Substitutions in a minibinder against UPF0225 protein CTY14_00040

The target is UPF0225 protein CTY14_00040 from Nitrosomonadales, possibly just one domain of it: MSECPCGSGNAYQACCEQYHLGIAAPNAEALMRSRYSAYVLKLEAYLLTTWHPDTRPADLNLNQDPIKWLGLQVKKYKKIDENHAVVEFVARYKHADNLSGRAERLHETSQFERIHANWYYLNGDHQ

The starting binder is: NLYSLLRYLMIKALLAFFENYSEEEVKKMKEEVKKLPKDEFFKIDFSMAYQTWLVYVEEAKKNQ

Structure prediction before any mutation:
């Protein structure tokens, strides 16, 4: 069994797979973890369908500038109200053509909105 | 919710269906689905199934 890329310690099939197969994430933290896993696994359709319609890009082209993801640490989760939440996380990565260098950090505070029982990624502030 | 469950069942069914075909055959199915004139929900669910299926195909190749 392969471990889930999100770093939960669970097998992928017992963690993020259900969300990638269409089950709605129960909260913004679960959505954020499943979206990180989707970046690792190159699940572009999942990322676009869980992106808030107001901020959704036309495409992602995940294979054009490949990133090697090295791990995720969720720092904080705050539910603002029933339909708004914030997740702060650090993801580490290397660019695929420079694997000998020091790992880089993506430190983001991401905003999420719930629309009709489904959570969506709205945007993020980089730090 | 019911929509989420219906999507899950559709995507699981597509994954099971893909197991009966070669990688090239499934890729051809992907191209035929793109041609459908009015079925954006099926096209989305097919894309999710196809991309998830490719994860498992590539993992199987690594473990040979």
């Amino acid at each position: 069994m392969s471990e889930c890329p999100c770093g939960s310690g669970n097998a992928y099939q017992a963690c993020c797979e259900q969300y990638h197969l269409g089950i709605a994430a129960p909260n913004a933290e679960a959505l954020m973890r499943s979206r990180y896993s989707a970046y690792v696994l190159k699940l572009e359709a999942y990322l676009l369908t869980t992106w808030h319609p107001d901020t959704r890009p036309a495409d992602l082209n995940l294979n054009q500038d490949p990133i090697k993801w090295l791990g995720l640490q969720v720092k904080k989760y705050k539910k603002i109200d029933e339909n708004h939440a914030v997740v702060e996380f650090v993801a580490r990565y290397k660019h695929a053509d420079n694997l000998s260098g020091r790992a880089e950090r993506l430190h983001e505070t991401s905003q999420f909105e719930r629309i009709h029982a489904n959570w969506y990624y709205l945007n993020g502030d980089h730090q | 919710n019911l929509y989420s469950l219906l999507r899950y069942l559709m995507i699981k069914a597509l994954l099971a269906f893909f197991e009966n075909y070669s990688e090239e055959e499934v890729k051809k199915m992907k191209e035929e689905v793109k041609k459908l004139p009015k079925d954006e929900f099926f096209k989305i669910d097919f894309s999710m199934a196809y991309q998830t299926w490719l994860v498992y195909v590539e993992e199987a190749k690594k473990n040979q």

All structures and outcomes here are computed predictions, and none has been tested experimentally.

The first design puts isoleucine in place of the binder's Gln51, which sits in helix 3, rests against target Leu43 and Ala45, and hydrogen bonds to the backbone of Glu44 and Ala45. With this substitution, predicted binding is greatly reduced. No reliable binding mode emerges, probably because isoleucine has no polar tip to make those bonds. The starting binder remains the template, meaning the best design so far.

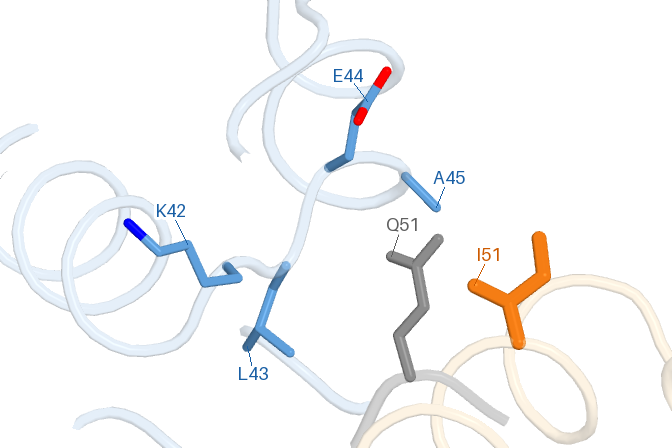
Isoleucine in place of Gln51, overlaid on the template's pose near target Leu43, Glu44 and Ala45, with the old side chain gray, the new one orange and target residues blue. The close-ups each come from a single predicted structure, whose polar contacts are dashed; a bond that most other predictions lack is treated as absent in the text.

The next design has valine in place of Ile11, a helix 1 residue touching target Leu21. The modelled complex strengthens. Valine still reaches Leu21, while binder Tyr56 loses its contact with target Tyr12, so the contacts offer no clear explanation. This becomes the template.

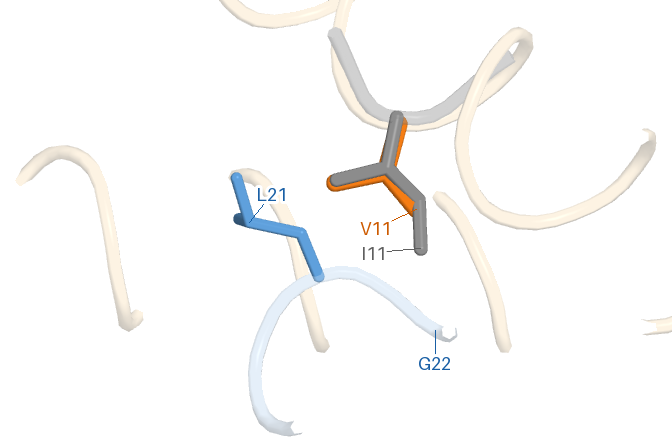
Valine in place of Ile11, beside target Leu21 and Gly22.

Now take arginine in place of Tyr56, which hydrogen bonds from helix 3 to target Glu17. This renders the binder far less sticky in the prediction. Arginine does form a salt bridge with Glu17, and binder Ser4 and Thr52 gain contacts with target Asn118 and Glu17, respectively. A flexible, charged chain may simply be a poor stand-in for a rigid phenol, even opposite an acid. The template is unchanged.

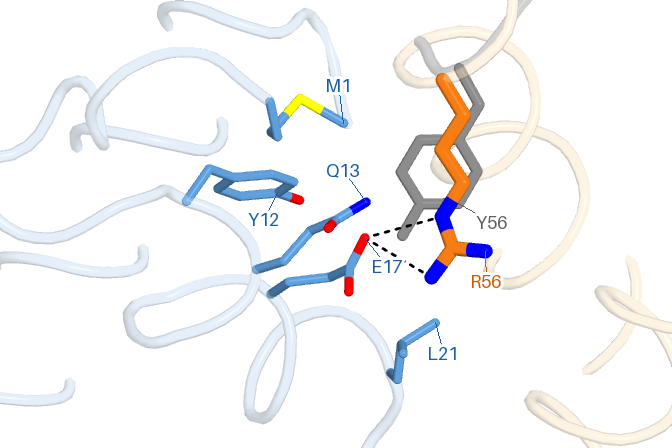
Arginine in place of Tyr56, with target Tyr12, Gln13, Glu17 and Leu21.

Then comes proline in place of Val55, the helix 3 residue lying against target Leu41. This binder is predicted to be a much weaker hit than the template, and the model cannot dock it with confidence. Proline lacks the backbone NH that a helix relies on, so it likely distorts a stretch carrying several interface residues. Val55 stays.

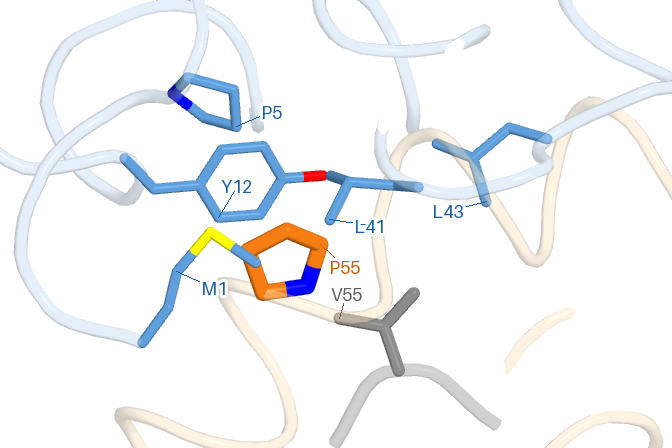
Proline in place of Val55, overlaid on the template's pose near target Leu41 and Leu43.

The following design combines valine in place of Leu5, phenylalanine in place of Tyr56 and glutamine in place of Glu59. In the template, Leu5 has no consistent target contact, Tyr56 bonds to target Glu17, and Glu59 leans on target Met1. The prediction places the combination far below the template. Val5 only grazes target Ile23, Phe56 only grazes Glu17, and Gln59 has no lasting partner. The lost hydrogen bond is a suspect, but this design cannot separate the substitutions, and none is kept.

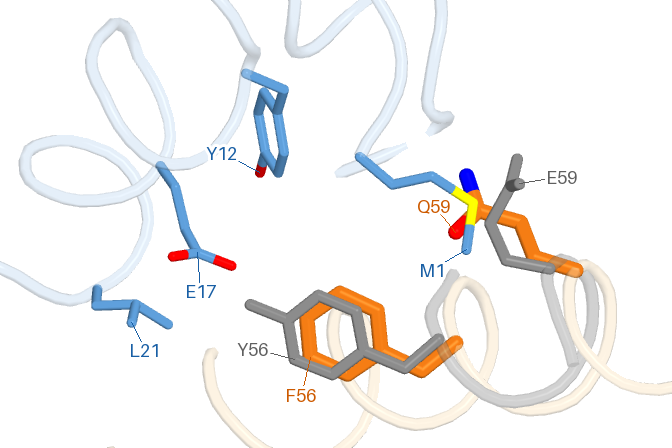
Phenylalanine in place of Tyr56 and glutamine in place of Glu59, with target Met1 and Glu17.

Next is phenylalanine in place of Tyr56 alone, removing just the hydroxyl that bonds to target Glu17. After this substitution, predicted affinity is much lower. The ring lies against Glu17 but cannot hydrogen bond to it, which could be enough to account for the previous result. Since arginine also fares badly, the site seems to need both the ring and its hydroxyl. Tyr56 stays.

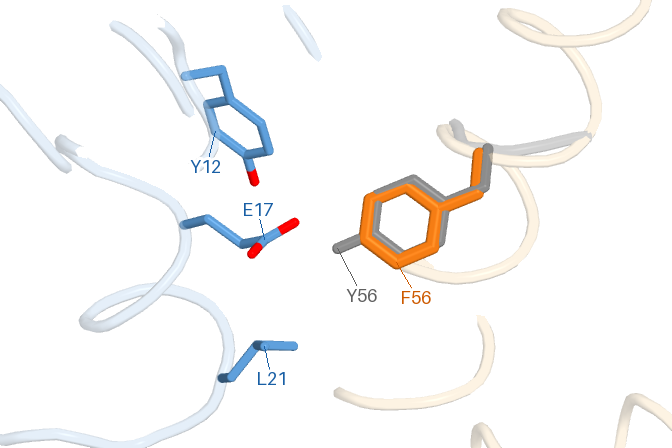
Phenylalanine in place of Tyr56, with target Tyr12, Glu17 and Leu21.

Another design has asparagine in place of Met48, a helix 3 residue that lightly brushes target His20, Leu21, Gly22, Ala45, Tyr46 and Thr49. With it applied, binding is expected to drop sharply, and no dependable complex is found. Methionine's light contacts may add up, with its long, flexible chain covering a largely nonpolar patch that a short amide cannot. The template keeps methionine.

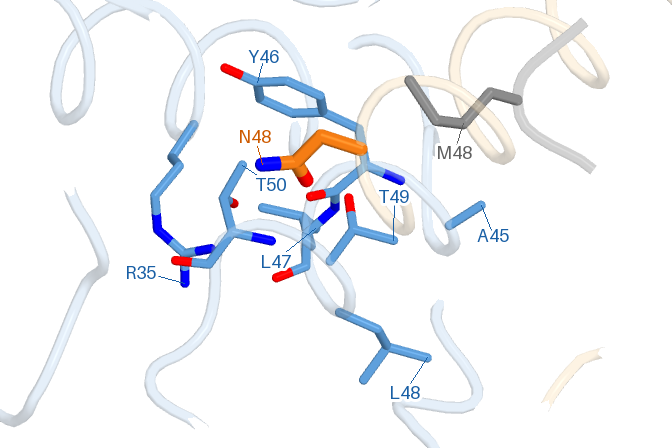
Asparagine in place of Met48, overlaid on the template's pose near target Ala45, Tyr46 and Thr49.

Now consider phenylalanine in place of Tyr8, glutamate in place of Gln51 and valine in place of Thr52. Tyr8, in helix 1, touches target Leu21 and Ile23. Gln51 touches target Leu43 and Glu44 and bonds to the backbone of Glu44 and Ala45, while Thr52 touches Leu21. Owing to these substitutions, the predicted complex strengthens, and they enter the template together.

Phe8 adds a contact with target Gly22, Glu51 keeps the backbone bonds, and Val52 stays on Leu21. Elsewhere, binder Tyr56 picks up target Tyr12 and Gln13, while binder Asn1 and Glu59 let go of target Asn118 and Met1. Shedding hydroxyls near Leu21 may suit that greasy surface, and a carboxylate is a good acceptor for backbone NH groups, but no single substitution can be credited.

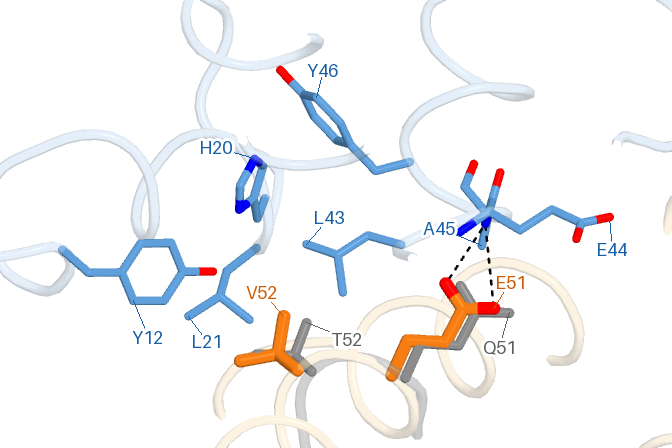
Glutamate in place of Gln51 and valine in place of Thr52, with target Leu21, Leu43, Glu44 and Ala45.

The next design carries isoleucine in place of Val11, asparagine in place of Met48 and alanine in place of Val55. The old residues touch target Leu21, Ala45 and Leu41, respectively. The set renders the binder much less sticky in the model, with no trustworthy placement on the target. Asn48 was damaging alone in an earlier template and may be sufficient here, though alanine could also fall short of Leu41. None carries forward.

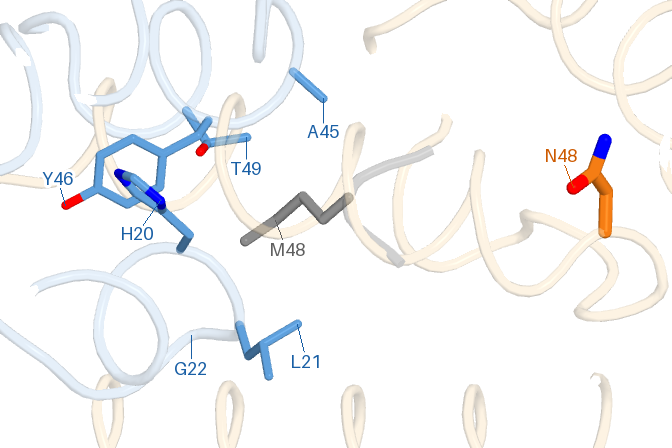
Asparagine in place of Met48, overlaid on the template's pose near target His20, Leu21, Ala45 and Tyr46.

Then there is arginine in place of Glu51, which sits against target Leu43 and Ala45 and bonds to the backbone of Glu44 and Ala45. This binder comes out as a far weaker predicted hit than the template, and its position is uncertain. Arginine is longer and donates hydrogen bonds rather than accepting them, so it presumably cannot satisfy the backbone NH groups. Glu51 stays.

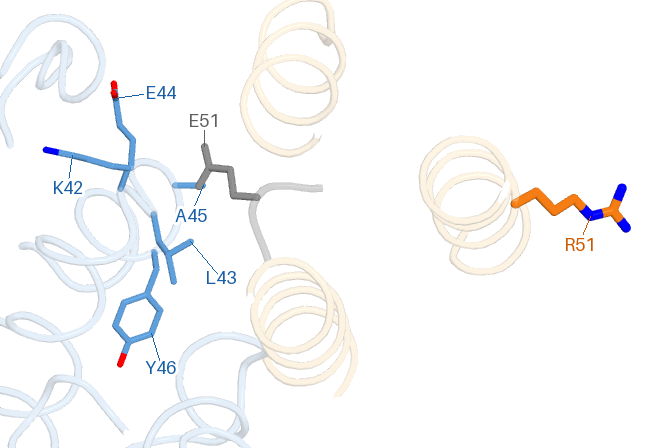
Arginine in place of Glu51, overlaid on the template's pose near target Leu43, Glu44 and Ala45.

Another design puts leucine in place of Glu51, at the same spot on target Leu43, Glu44 and Ala45. The prediction puts it far below the template, without a convincing complex. Leucine might suit the nonpolar neighbours, but like isoleucine it offers the backbone nothing. What glutamine and glutamate share, an accepting oxygen at the same reach, looks like the requirement. The template is unchanged.

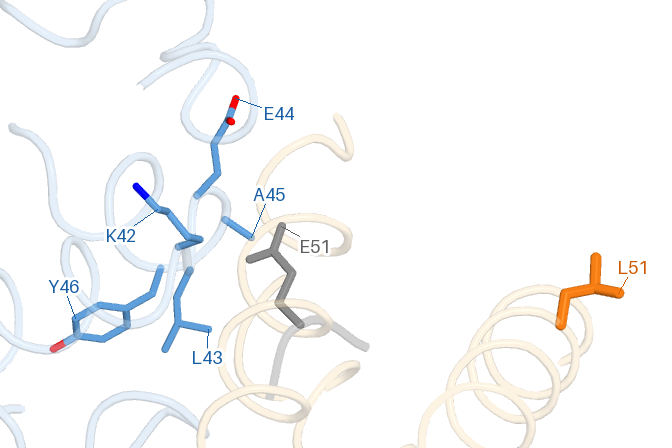
Leucine in place of Glu51, overlaid on the template's pose near target Leu43, Glu44 and Ala45.

Now take threonine in place of Ser4, phenylalanine in place of Met48 and lysine in place of Glu51. Ser4, in helix 1, just skims target Gly22 and Asn118, Met48 touches target Ala45, and Glu51 holds the backbone of Glu44 and Ala45. After these substitutions, expected affinity is far lower, and no binding mode is well supported. Lysine plausibly shares arginine's problem, but the effects of Thr4 and Phe48 cannot be read separately. All are dropped.

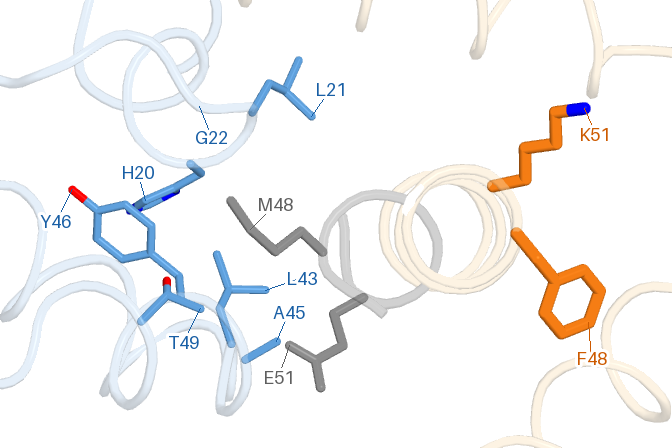
Lysine in place of Glu51 and phenylalanine in place of Met48, overlaid on the template's pose near target Leu21, Leu43 and Ala45.

Next is phenylalanine in place of the binder's Lys43, a helix 3 residue with no regular target contact. With it applied, predicted binding is enhanced, and this becomes the template. Phe43 has no regular target contact either. Binder Asn1 and Ser4 now hydrogen bond to target Asn118, and binder Arg7 meets target Gly22. Meanwhile binder Leu15 leaves target Leu21, and Tyr56 loses its contact with target Tyr12 and its bond to Gln13. The effect looks indirect, perhaps through how the binder's helices settle together, but the contacts do not establish a cause.

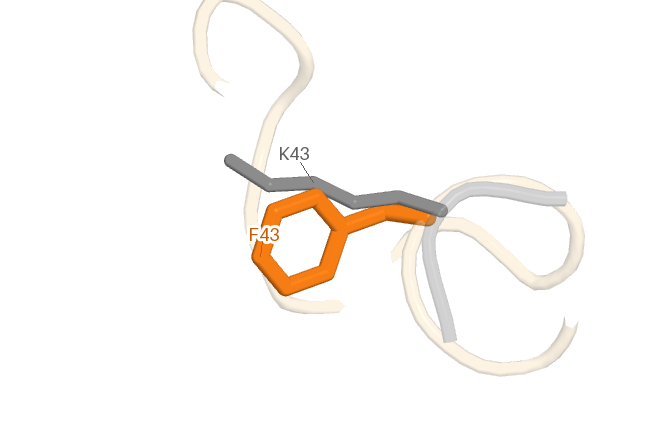
Phenylalanine in place of Lys43, with no target residue close enough to be drawn.

The following design has tyrosine in place of Phe8, which rests on target Leu21 and Ile23. The modelled complex holds about as well as before, and the template keeps phenylalanine. Tyrosine touches the same residues, so the ring seems to matter and the hydroxyl does not. This suggests that the earlier combined gain owed more to position 51 or 52, although the template has changed since.

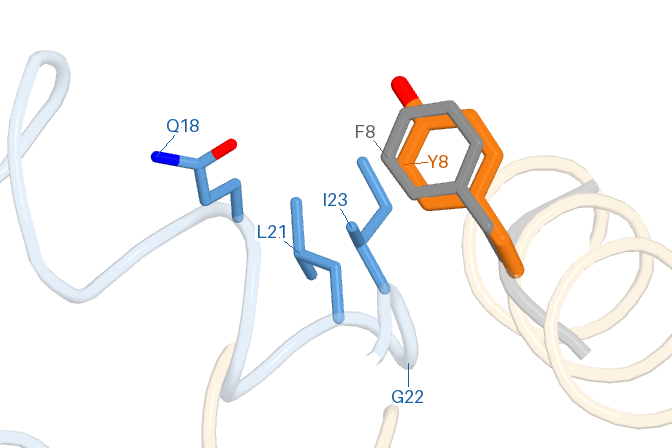
Tyrosine in place of Phe8, with target Leu21, Gly22 and Ile23.

Then comes isoleucine in place of Val11, which touches target Leu21. This leaves the binder about as sticky in the prediction, and valine is retained. Isoleucine makes the same contact. Valine's earlier advantage therefore seems to depend on the surrounding sequence, and either branched side chain serves here.

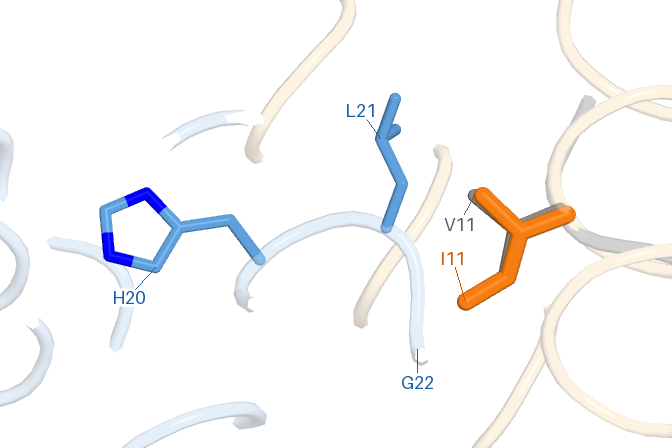
Isoleucine in place of Val11, with target His20, Leu21 and Gly22.

Another design combines tryptophan in place of Met48, methionine in place of Glu51 and histidine in place of Glu59. Met48 touches target Ala45, Glu51 lies along target Leu43 to Ala45 with its backbone bonds, and Glu59 touches target Met1. This binder is a much weaker predicted hit than the template, and the model finds no firm placement for it. Methionine lacks the accepting oxygen and tryptophan may be too bulky, but the blame cannot be divided. The template stands.

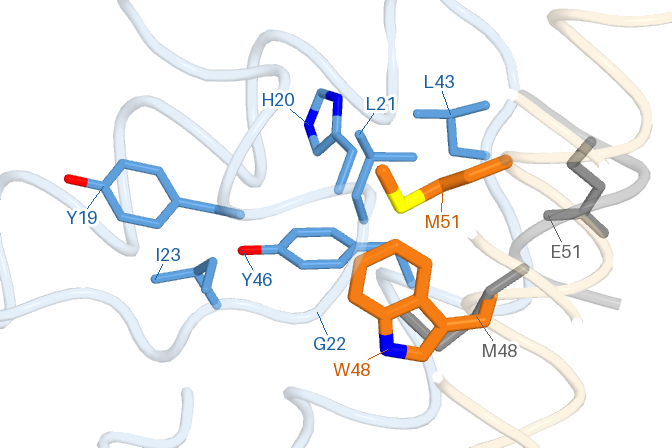
Methionine in place of Glu51 and tryptophan in place of Met48, overlaid on the template's pose near target His20, Leu21, Leu43 and Tyr46.

Now consider methionine in place of Phe8, the ring on target Leu21 and Ile23. The prediction places it below the template. Met8 touches Gly22 and Ile23 but misses Leu21. Binder Asn1 and Ser4 also lose their bonds to target Asn118, and Arg7 loses Gly22. A broad aromatic ring probably spans this patch and steadies the start of helix 1 better than a flexible chain does. Phe8 stays.

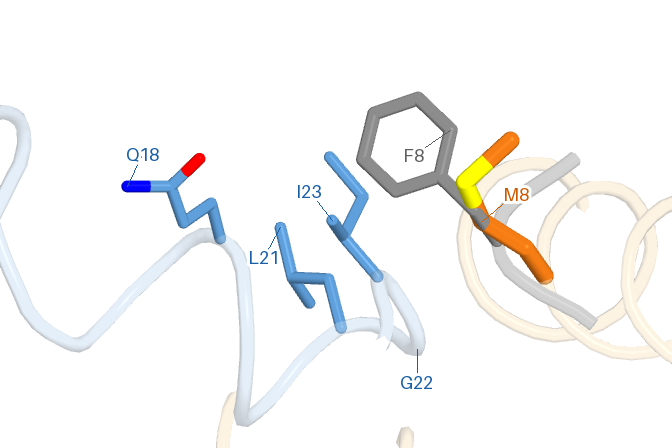
Methionine in place of Phe8, with target Leu21, Gly22 and Ile23.

The best design overall is the one that introduced Phe43, and it also carries Phe8, Val11, Glu51 and Val52. It is predicted to bind far better than the start, with a confidently modelled interface.

Its sequence is: NLYSLLRFLMVKALLAFFENYSEEEVKKMKEEVKKLPKDEFFFIDFSMAYEVWLVYVEEAKKNQ

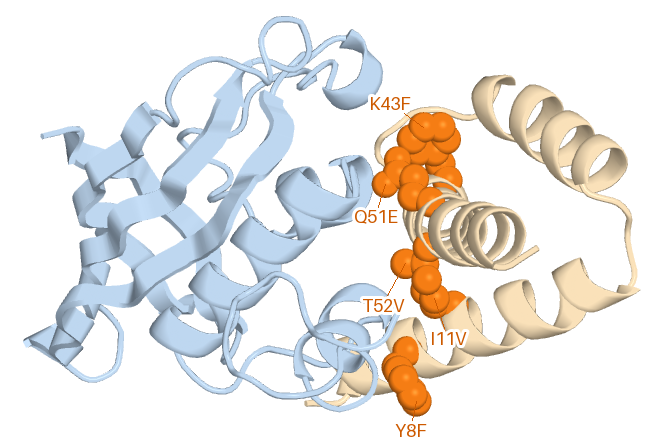
The whole final complex, with the target pale blue, the binder pale orange and the side chains that differ from the start as orange spheres.

For this target, the predictions favor a nonpolar cluster around its Leu21, made of an aromatic ring at binder position 8, valine or isoleucine at 11, and valine at 52. They also favor Met48 against target Ala45 and Val55 against target Leu41. The key polar positions are 51, where glutamate or glutamine bonds to the backbone of target Glu44 and Ala45, and 56, where tyrosine bonds to target Glu17. Binder Asn1 and Ser4 add bonds to target Asn118 at the edge, and Phe43 is favored for reasons that remain unclear.

The predictions argue against nonpolar or positively charged side chains at 51, arginine or phenylalanine at 56, asparagine at 48, proline at 55 and, less strongly, methionine at 8. Large aromatics at 48 appear only in poorly performing combinations, so their own effect is unresolved.